# Substitutions in an antibody Fv against a HicB family protein

The target is a protein of a HicB family toxin-antitoxin system from Actinomycetes, possibly a single domain of it. The site spans strands, loops and a helical surface, and mixes charged and hydrophobic side chains.

Target sequence: MVEEVKTYHAEVTRDGRFWLIRVREIDRSTQALRYKDVVTMANELIEIMDGVKEDEYDLHLEVHLPSSVKDHQARAEVLREEAQRKQAEAAAEHRAAVQELLALGVSQREAGEVLGMSFQRVSQLAKSS

Starting Fv: VH: QVQLQESGPGLVKPSETLSLTCTVSGFLFRLYFYHWVRQAPGKGLEWLGVISHLESTEYNTPFTSRLTISVDTSKNQFSLKLSSVTAADTAVYYCARGDGDPLDHWGQGTLVTVSS VL: EIVLTQSPDFQSVTPKEKVTITCRASQSIGKRLHWYQQKPDQSPKLLIKHATELFSGIPSRFSGSGSGTDFTLTINSLEAEDAATYYCQQSNSDPLTFGQGTKLEIK

Co-folded model of the target and the binder:
Amino acid sequence: MVEEVKTYHAEVTRDGRFWLIRVREIDRSTQALRYKDVVTMANELIEIMDGVKEDEYDLHLEVHLPSSVKDHQARAEVLREEAQRKQAEAAAEHRAAVQELLALGVSQREAGEVLGMSFQRVSQLAKSS
Amino acid sequence: QVQLQESGPGLVKPSETLSLTCTVSGFLFRLYFYHWVRQAPGKGLEWLGVISHLESTEYNTPFTSRLTISVDTSKNQFSLKLSSVTAADTAVYYCARGDGDPLDHWGQGTLVTVSS
Amino acid sequence: EIVLTQSPDFQSVTPKEKVTITCRASQSIGKRLHWYQQKPDQSPKLLIKHATELFSGIPSRFSGSGSGTDFTLTINSLEAEDAATYYCQQSNSDPLTFGQGTKLEIK
């Protein structure tokens, strides 16, 4: 049997020097000086205004960021994914180069000298195929 | 009724520590922010810093090495300590309550003179 | 740091006249500008918050306007008790800063 608890919705924005916290269900805002204090300040507002304890409700927190911030975050994730893909491609090409030299009878030591990579790297690429 | 009142010594010797306490009443301590502001004789207002009941602080940049603001929620008090004072620290010191941005209630102020 | 410049520094005025005091911010501060009145030997008193909002208990002859960098405090019919120094204050960025003050005297 599941008991339903009240949910409060806190909307958090940067407002000058403060993190402004608006709880929809309560006709009063509060603020936090530091982002780390936001959840505590929201809980205290709810508990003071509605006379409840922390375990008697759920808090849903939504931080509103400027669209420009969200755009930068999205761009960074795309670039990170592209870099990861390019890195995997380069590793595959390095493996192919090592394997072709070994097939020609070149030793792993000489392959490293020719390709400008460490013996450990050559050995790793020769095995992981 | 919202009240703030500064207390502490009115005379402090150079190089010593200026120490003040503000006692508040008439409102829930945890809902507001607590500021110190000073005013040198015949001069304008200078913000010193702010504290919350969670002990988060912000200090005005020139004071970061000398200023400590502290809070005692159980006593409805917050305090100022300013170390290594000189004559330039002679001022009326105000405590004030912030309801978010504006300083909506102020103490009466206390003059602190730095003199030998 | 945000510099607030008030004009005028001083004004001698006749009762019942309209008085205008300006405050200019060195950068945009939205509406995070507040006005205070300080009478001799008294603490400052909040008049206007957020550029335009009259604080509770303040007479309606006081009003504020502006946003961004240019702000105005207006006293629509000056009374003798309004002789005081007036300060603007920004809360957009640390440190909080005040204007240099505007002193009003009664002729």

Binder residues are labelled VH or VL and numbered sequentially along each chain, not by an antibody scheme. All structures and effects described here come from computation, and none is measured experimentally.

## Round 1: VH E58D

The predicted binding outlook for VH E58D, in CDR-H2, is strongly positive relative to the start. The glutamate forms a salt bridge with target R34, whereas the shorter aspartate pairs with target R17. VH W47 also meets R17, and VH L28 and L31 reach target I48. VH F33 loses target L33 and VH G100 loses its backbone hydrogen bond to target Q31, but a repulsion between VH D101 and target D15 also disappears. The gain may reflect this wider resettling more than any one contact. E58D is carried forward.

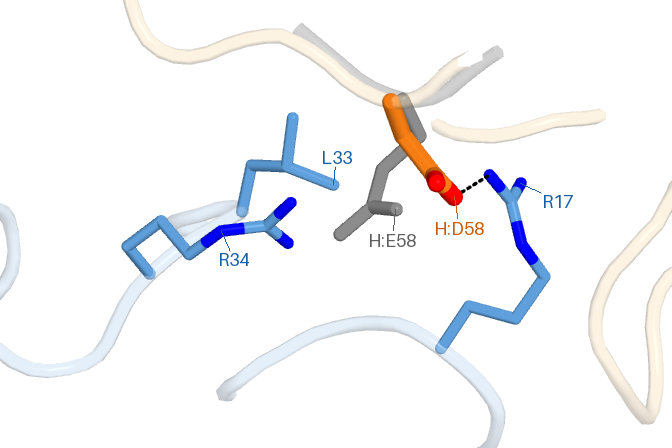
VH E58D with target R17, L33 and R34, showing the old side chain in gray, the new one in orange and target residues in blue. Here and below, any dashes link polar atoms that lie close in one sampled model; a bond that most other predictions lack is treated as absent in the text.

## Round 2: VH L54Y

The VH L54Y variant is expected to bind far less tightly than the best design so far. This CDR-H2 leucine lies against target D37, T40 and M41 on the helical surface. Tyrosine keeps T40 and hydrogen-bonds to target E44, but leaves D37 and M41, while VH L28 and L31 lose target I48. The larger ring probably fits poorly where leucine sits, and leucine is retained.

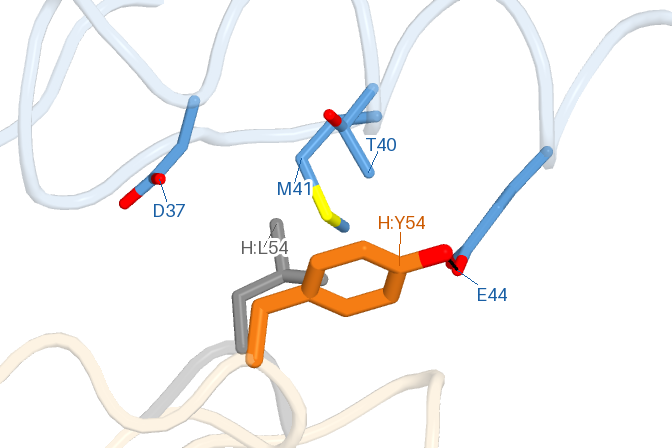
VH L54Y with target D37, T40, M41 and E44.

## Round 3: VH S56F

Predicted affinity for VH S56F shows a large decline from the best design so far. The CDR-H2 serine touches target L33 and hydrogen-bonds to target D37. The variant cannot be placed reliably, so its contacts are unknown. Loss of the hydroxyl and added bulk are both plausible causes. Serine stays.

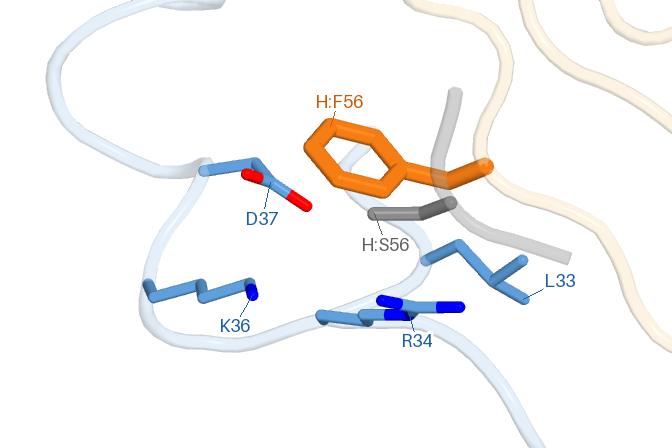
VH S56F with target L33, R34, K36 and D37.

## Round 4: VH L54Q

For VH L54Q, the computed binding outlook is negative. Glutamine keeps the contact with target D37 but gives up T40 and M41. Nearby, VH H53 no longer packs against target E44, nor VH S56 against target L33. A polar amide seems a poor replacement for a hydrophobic group beside methionine, and the substitution is dropped.

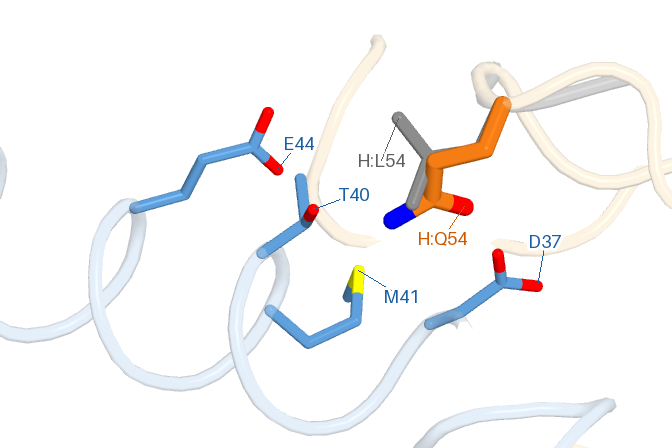
VH L54Q with target D37, T40, M41 and E44.

## Round 5: VH L54D

The VH L54D variant is predicted to bind much more weakly than the best design so far. No dependable model of its complex emerges. Aspartate would remove the leucine's hydrophobic surface and put a negative charge near target D37 and E44, which may explain the loss. Leucine is kept, having outranked aromatic, polar and acidic replacements.

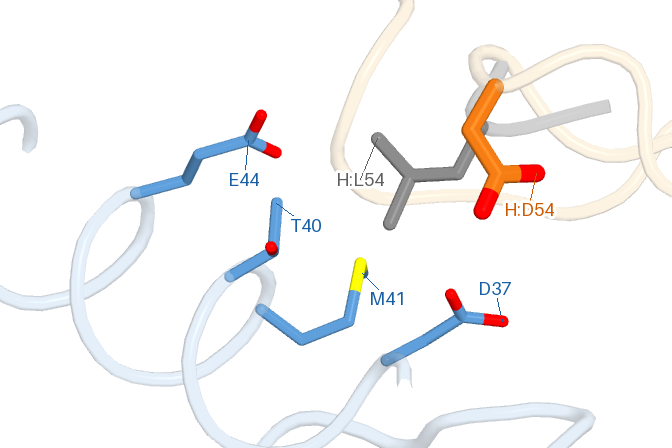
VH L54D with target D37, T40, M41 and E44.

## Round 6: VH G100V

Modelled affinity for VH G100V declines from the best design so far. The CDR-H3 glycine only grazes target F18 and Q31, while valine rests on target F18 and L20 and makes a backbone hydrogen bond to Q31. VH R30 gains a salt bridge with target E44, but VH W47 and D101 lose target R17 and VH L28 loses target I48. Accommodating the branched side chain may cost more elsewhere than it gains locally. Glycine stays.

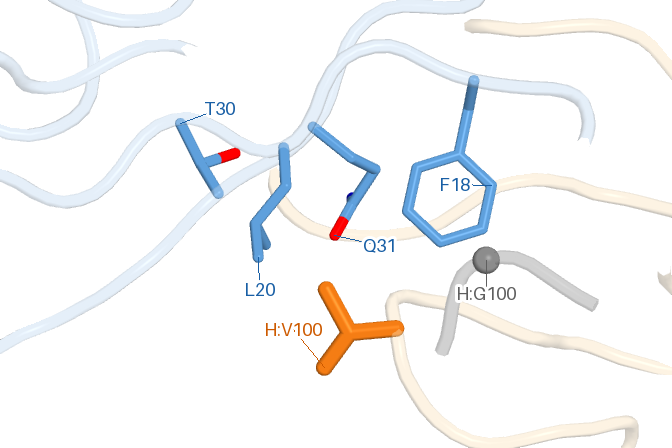
VH G100V with target F18, L20, T30 and Q31, the old binder superimposed on the new pose.

## Round 7: VL F55H

The predicted binding outlook for VL F55H is neutral. Neither phenylalanine nor histidine at this CDR-L2 position makes a lasting contact with the target, consistent with the lack of effect. The substitution is not carried forward.

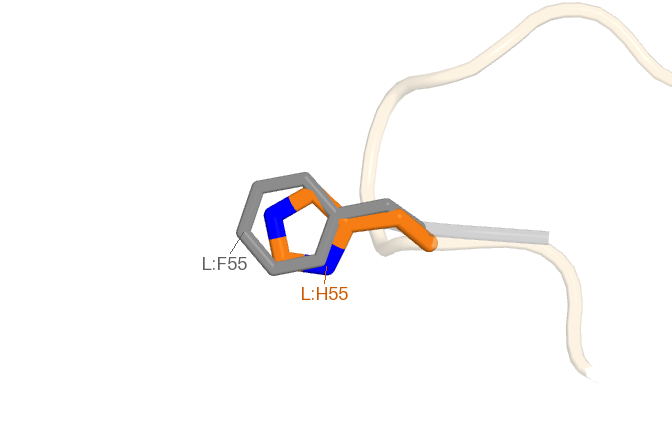
VL F55H, with no target residue near enough to be drawn.

## Round 8: VH H53F

The VH H53F variant is expected to bind less tightly than the best design so far. Both rings lie against target M41 and E44 from CDR-H2, but only histidine can hydrogen-bond to E44. Losing that bond probably accounts for the decline, even though VH R30 gains a salt bridge with the same glutamate. Histidine is retained.

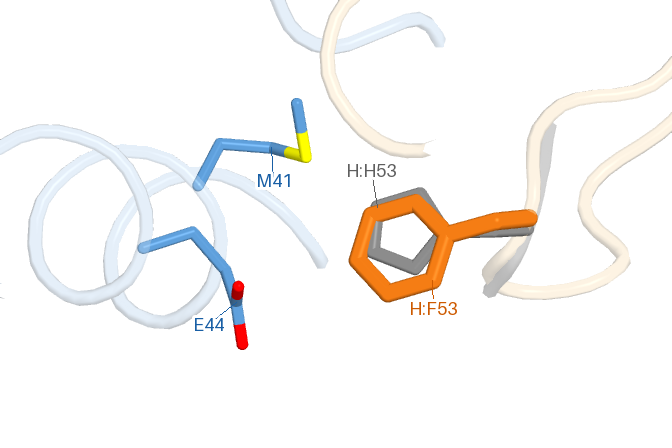
VH H53F with target M41 and E44.

## Round 9: VH F33L

Predicted affinity for VH F33L improves on the best design so far. The CDR-H1 phenylalanine contacts target F18 and Q31, whereas leucine contacts target Q31 and L33. The backbone of VH L31 gains hydrogen bonds to target T30 and Q31, and VH F27 replaces VH L28 against target I48. The smaller side chain may let the loop settle along the target strand, outweighing packing lost at VH W47 and H53. F33L is carried forward with E58D.

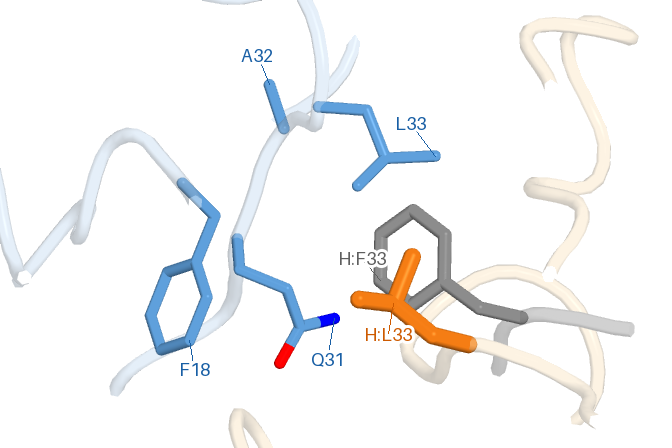
VH F33L with target F18, Q31, A32 and L33.

## Round 10: VL D94Y

For VL D94Y, the computed binding outlook is strongly negative. The CDR-L3 aspartate forms a salt bridge with target R17. Tyrosine still touches the arginine but offers no opposite charge, and VH F27 loses target I48. Packing alone apparently cannot replace the ion pair, so aspartate stays.

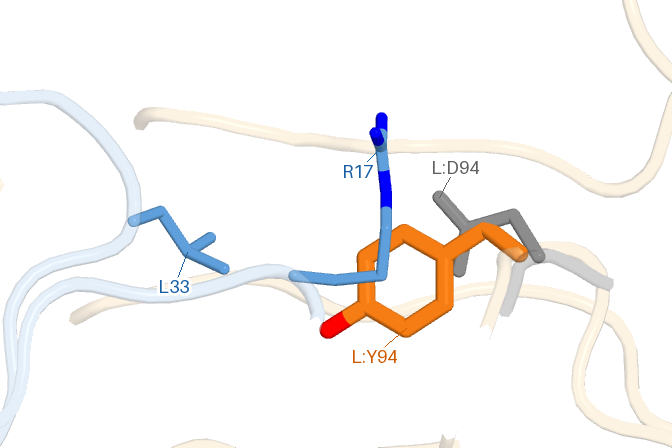
VL D94Y with target R17 and L33.

## Round 11: VH L31Q/D101W

The VH L31Q/D101W variant is predicted to bind far less tightly than the best design so far. In CDR-H1, glutamine still hydrogen-bonds to target T30 and Q31 but lacks the leucine's packing against target L45 and I48. In CDR-H3, tryptophan replaces an aspartate lying against target F18 and near D15, and spreads over target R17, F18 and L33. VH F27, VH Y32 and VL L96 lose their contacts with target I48, R28 and R17, respectively.

Lost hydrophobic packing or crowding near target R17 could be responsible, but this round cannot separate them. Neither substitution is kept.

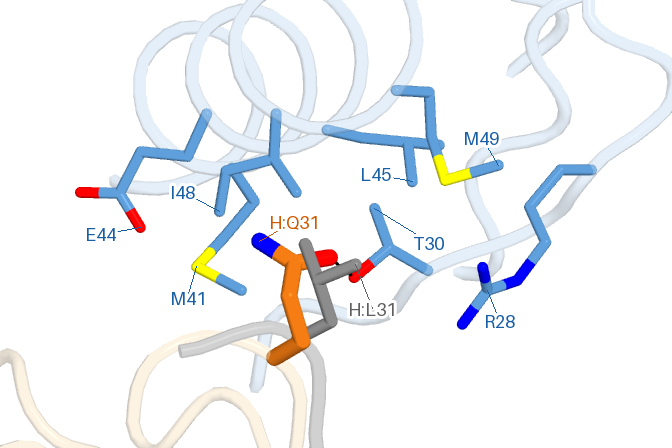
VH L31Q with target residues including R28, T30, L45 and I48.

## Round 12: VH G98E/D101G

Modelled affinity for VH G98E/D101G, both in CDR-H3, rises above that of the best design so far. VH G98 only brushes target Q31, whereas glutamate forms a salt bridge with target R17. D101G gives up most of the contact with target F18 but removes a negative charge beside target D15. VL N92 also gains a backbone-to-backbone hydrogen bond with target R17, and VH R30 packs against target E44.

In effect, the loop's acid moves from a repulsive setting to an attractive one. This plausibly explains the gain, although neither substitution can be credited alone. Both are carried forward.

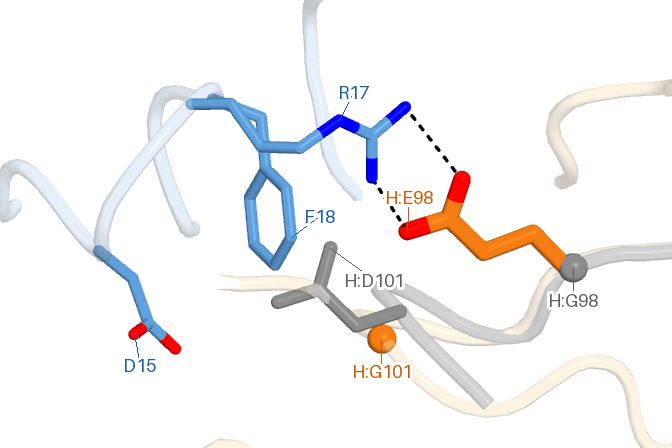
VH G98E/D101G with target D15, R17 and F18.

## Round 13: VH L31D

The predicted binding outlook for VH L31D is strongly negative. Leucine packs against target L45 and I48 while its backbone bonds to target T30 and Q31. Aspartate holds no stable contact, and neighbouring VH F27, R30 and Y32 also lose interactions. The hydrophobic side chain appears to anchor CDR-H1, a reading that also fits round 11. Leucine is retained.

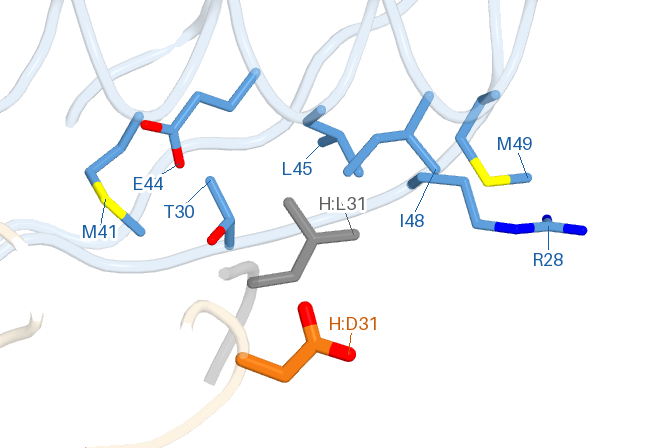
VH L31D with target residues including R28, T30, L45 and I48.

## Round 14: VH V50W/S56F

The VH V50W/S56F variant is expected to bind much more weakly than the best design so far. Both original CDR-H2 residues touch target L33, and the serine also contacts target R34 and hydrogen-bonds to target D37. The variant's placement is too uncertain to assign contacts, though two large rings may overcrowd this patch. S56F alone fares very poorly in round 3, so the effect of V50W remains unknown. Neither is kept.

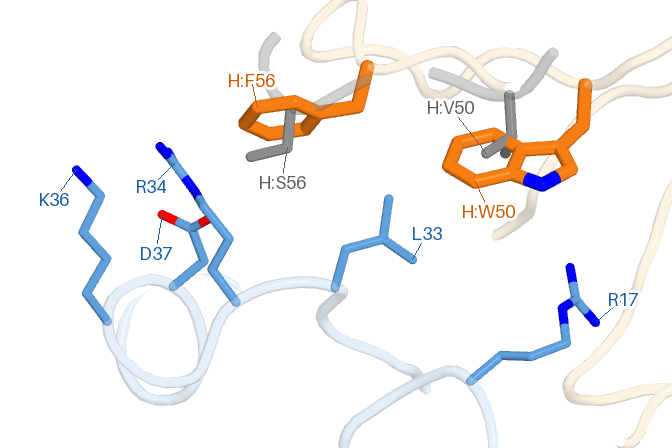
VH V50W/S56F with target R17, L33, R34, K36 and D37.

## Round 15: VH L28F

Computed affinity for VH L28F shows no clear departure from the best design so far. The CDR-H1 leucine only skims target R28, I48 and M49. Phenylalanine packs against target I48, but VH F27 loses that contact, so one ring seems simply to stand in for the other. The substitution is not adopted.

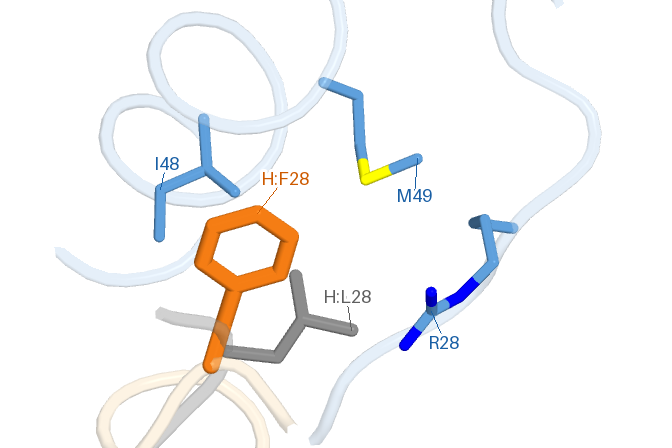
VH L28F with target R28, I48 and M49.

## Round 16: VH G100L

For VH G100L, the predicted binding outlook is neutral. Leucine keeps the glycine's backbone hydrogen bond to target Q31 and adds packing against target F18, L20, T30 and Q31. VH E98 gains a hydrogen bond to Q31, while VH L31 loses its own and VH R30 loses packing against target E44. As with valine in round 6, on a different background, local gains may be offset elsewhere. Glycine stays.

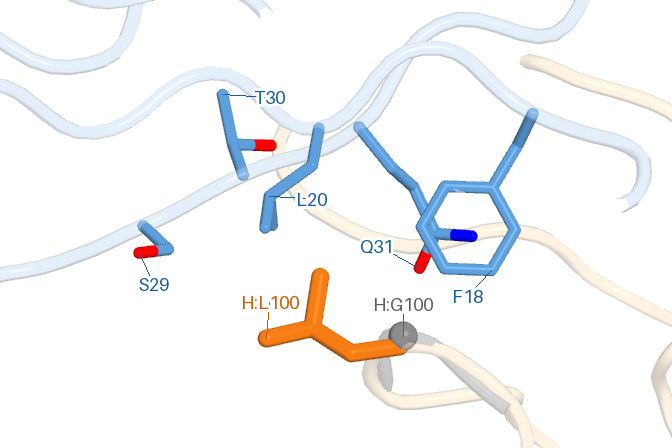
VH G100L with target F18, L20, S29, T30 and Q31.

## Final design and preferences of the target

The best design overall comes from round 12 and carries VH F33L/E58D/G98E/D101G. It is predicted to bind far better than the start, and its interface is modelled with confidence.

Final Fv: VH: QVQLQESGPGLVKPSETLSLTCTVSGFLFRLYLYHWVRQAPGKGLEWLGVISHLESTDYNTPFTSRLTISVDTSKNQFSLKLSSVTAADTAVYYCAREDGGPLDHWGQGTLVTVSS VL: EIVLTQSPDFQSVTPKEKVTITCRASQSIGKRLHWYQQKPDQSPKLLIKHATELFSGIPSRFSGSGSGTDFTLTINSLEAEDAATYYCQQSNSDPLTFGQGTKLEIK

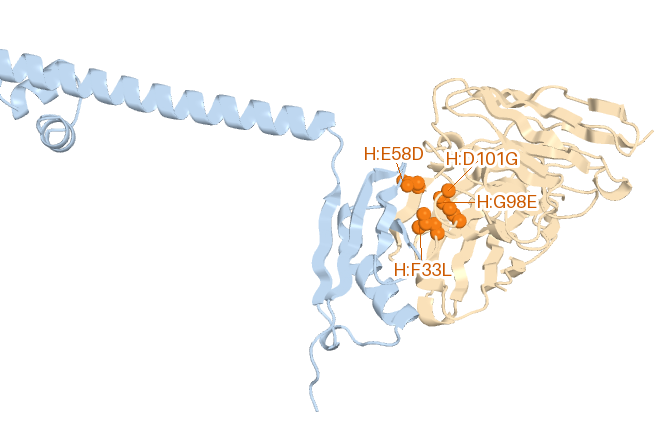
The whole final complex, with the target in pale blue, the binder in pale orange and side chains that differ from the start as orange spheres.

At the target's charged loops, the predictions favor complementary charges. VH E98 and VL D94 pair with target R17, and VL R32 pairs with target D15. Aspartate is preferred to glutamate at VH 58, although its partner varies between models: target R17 in round 1 and target R34 in the final complex.

On the helical surface, they favor leucine at VH 31 against target L45 and I48, and at VH 54 against target T40 and M41, with a hydrogen-bonding histidine at VH 53 for target E44. Around target L33, compact side chains do best: leucine at VH 33, and serine at VH 56, which also bonds to target D37. Backbone hydrogen bonds from VH L31, T57 and G100 secure the target stretch from T30 to R34.

The predictions disfavor polar or acidic replacements for VH L31 and L54, large rings at VH 54 and 56, loss of the charge at VL 94 and, less certainly, an acid beside target D15. Extra hydrophobic bulk at VH 28 or 100 brings no predicted benefit, so an added contact is best judged together with those it displaces.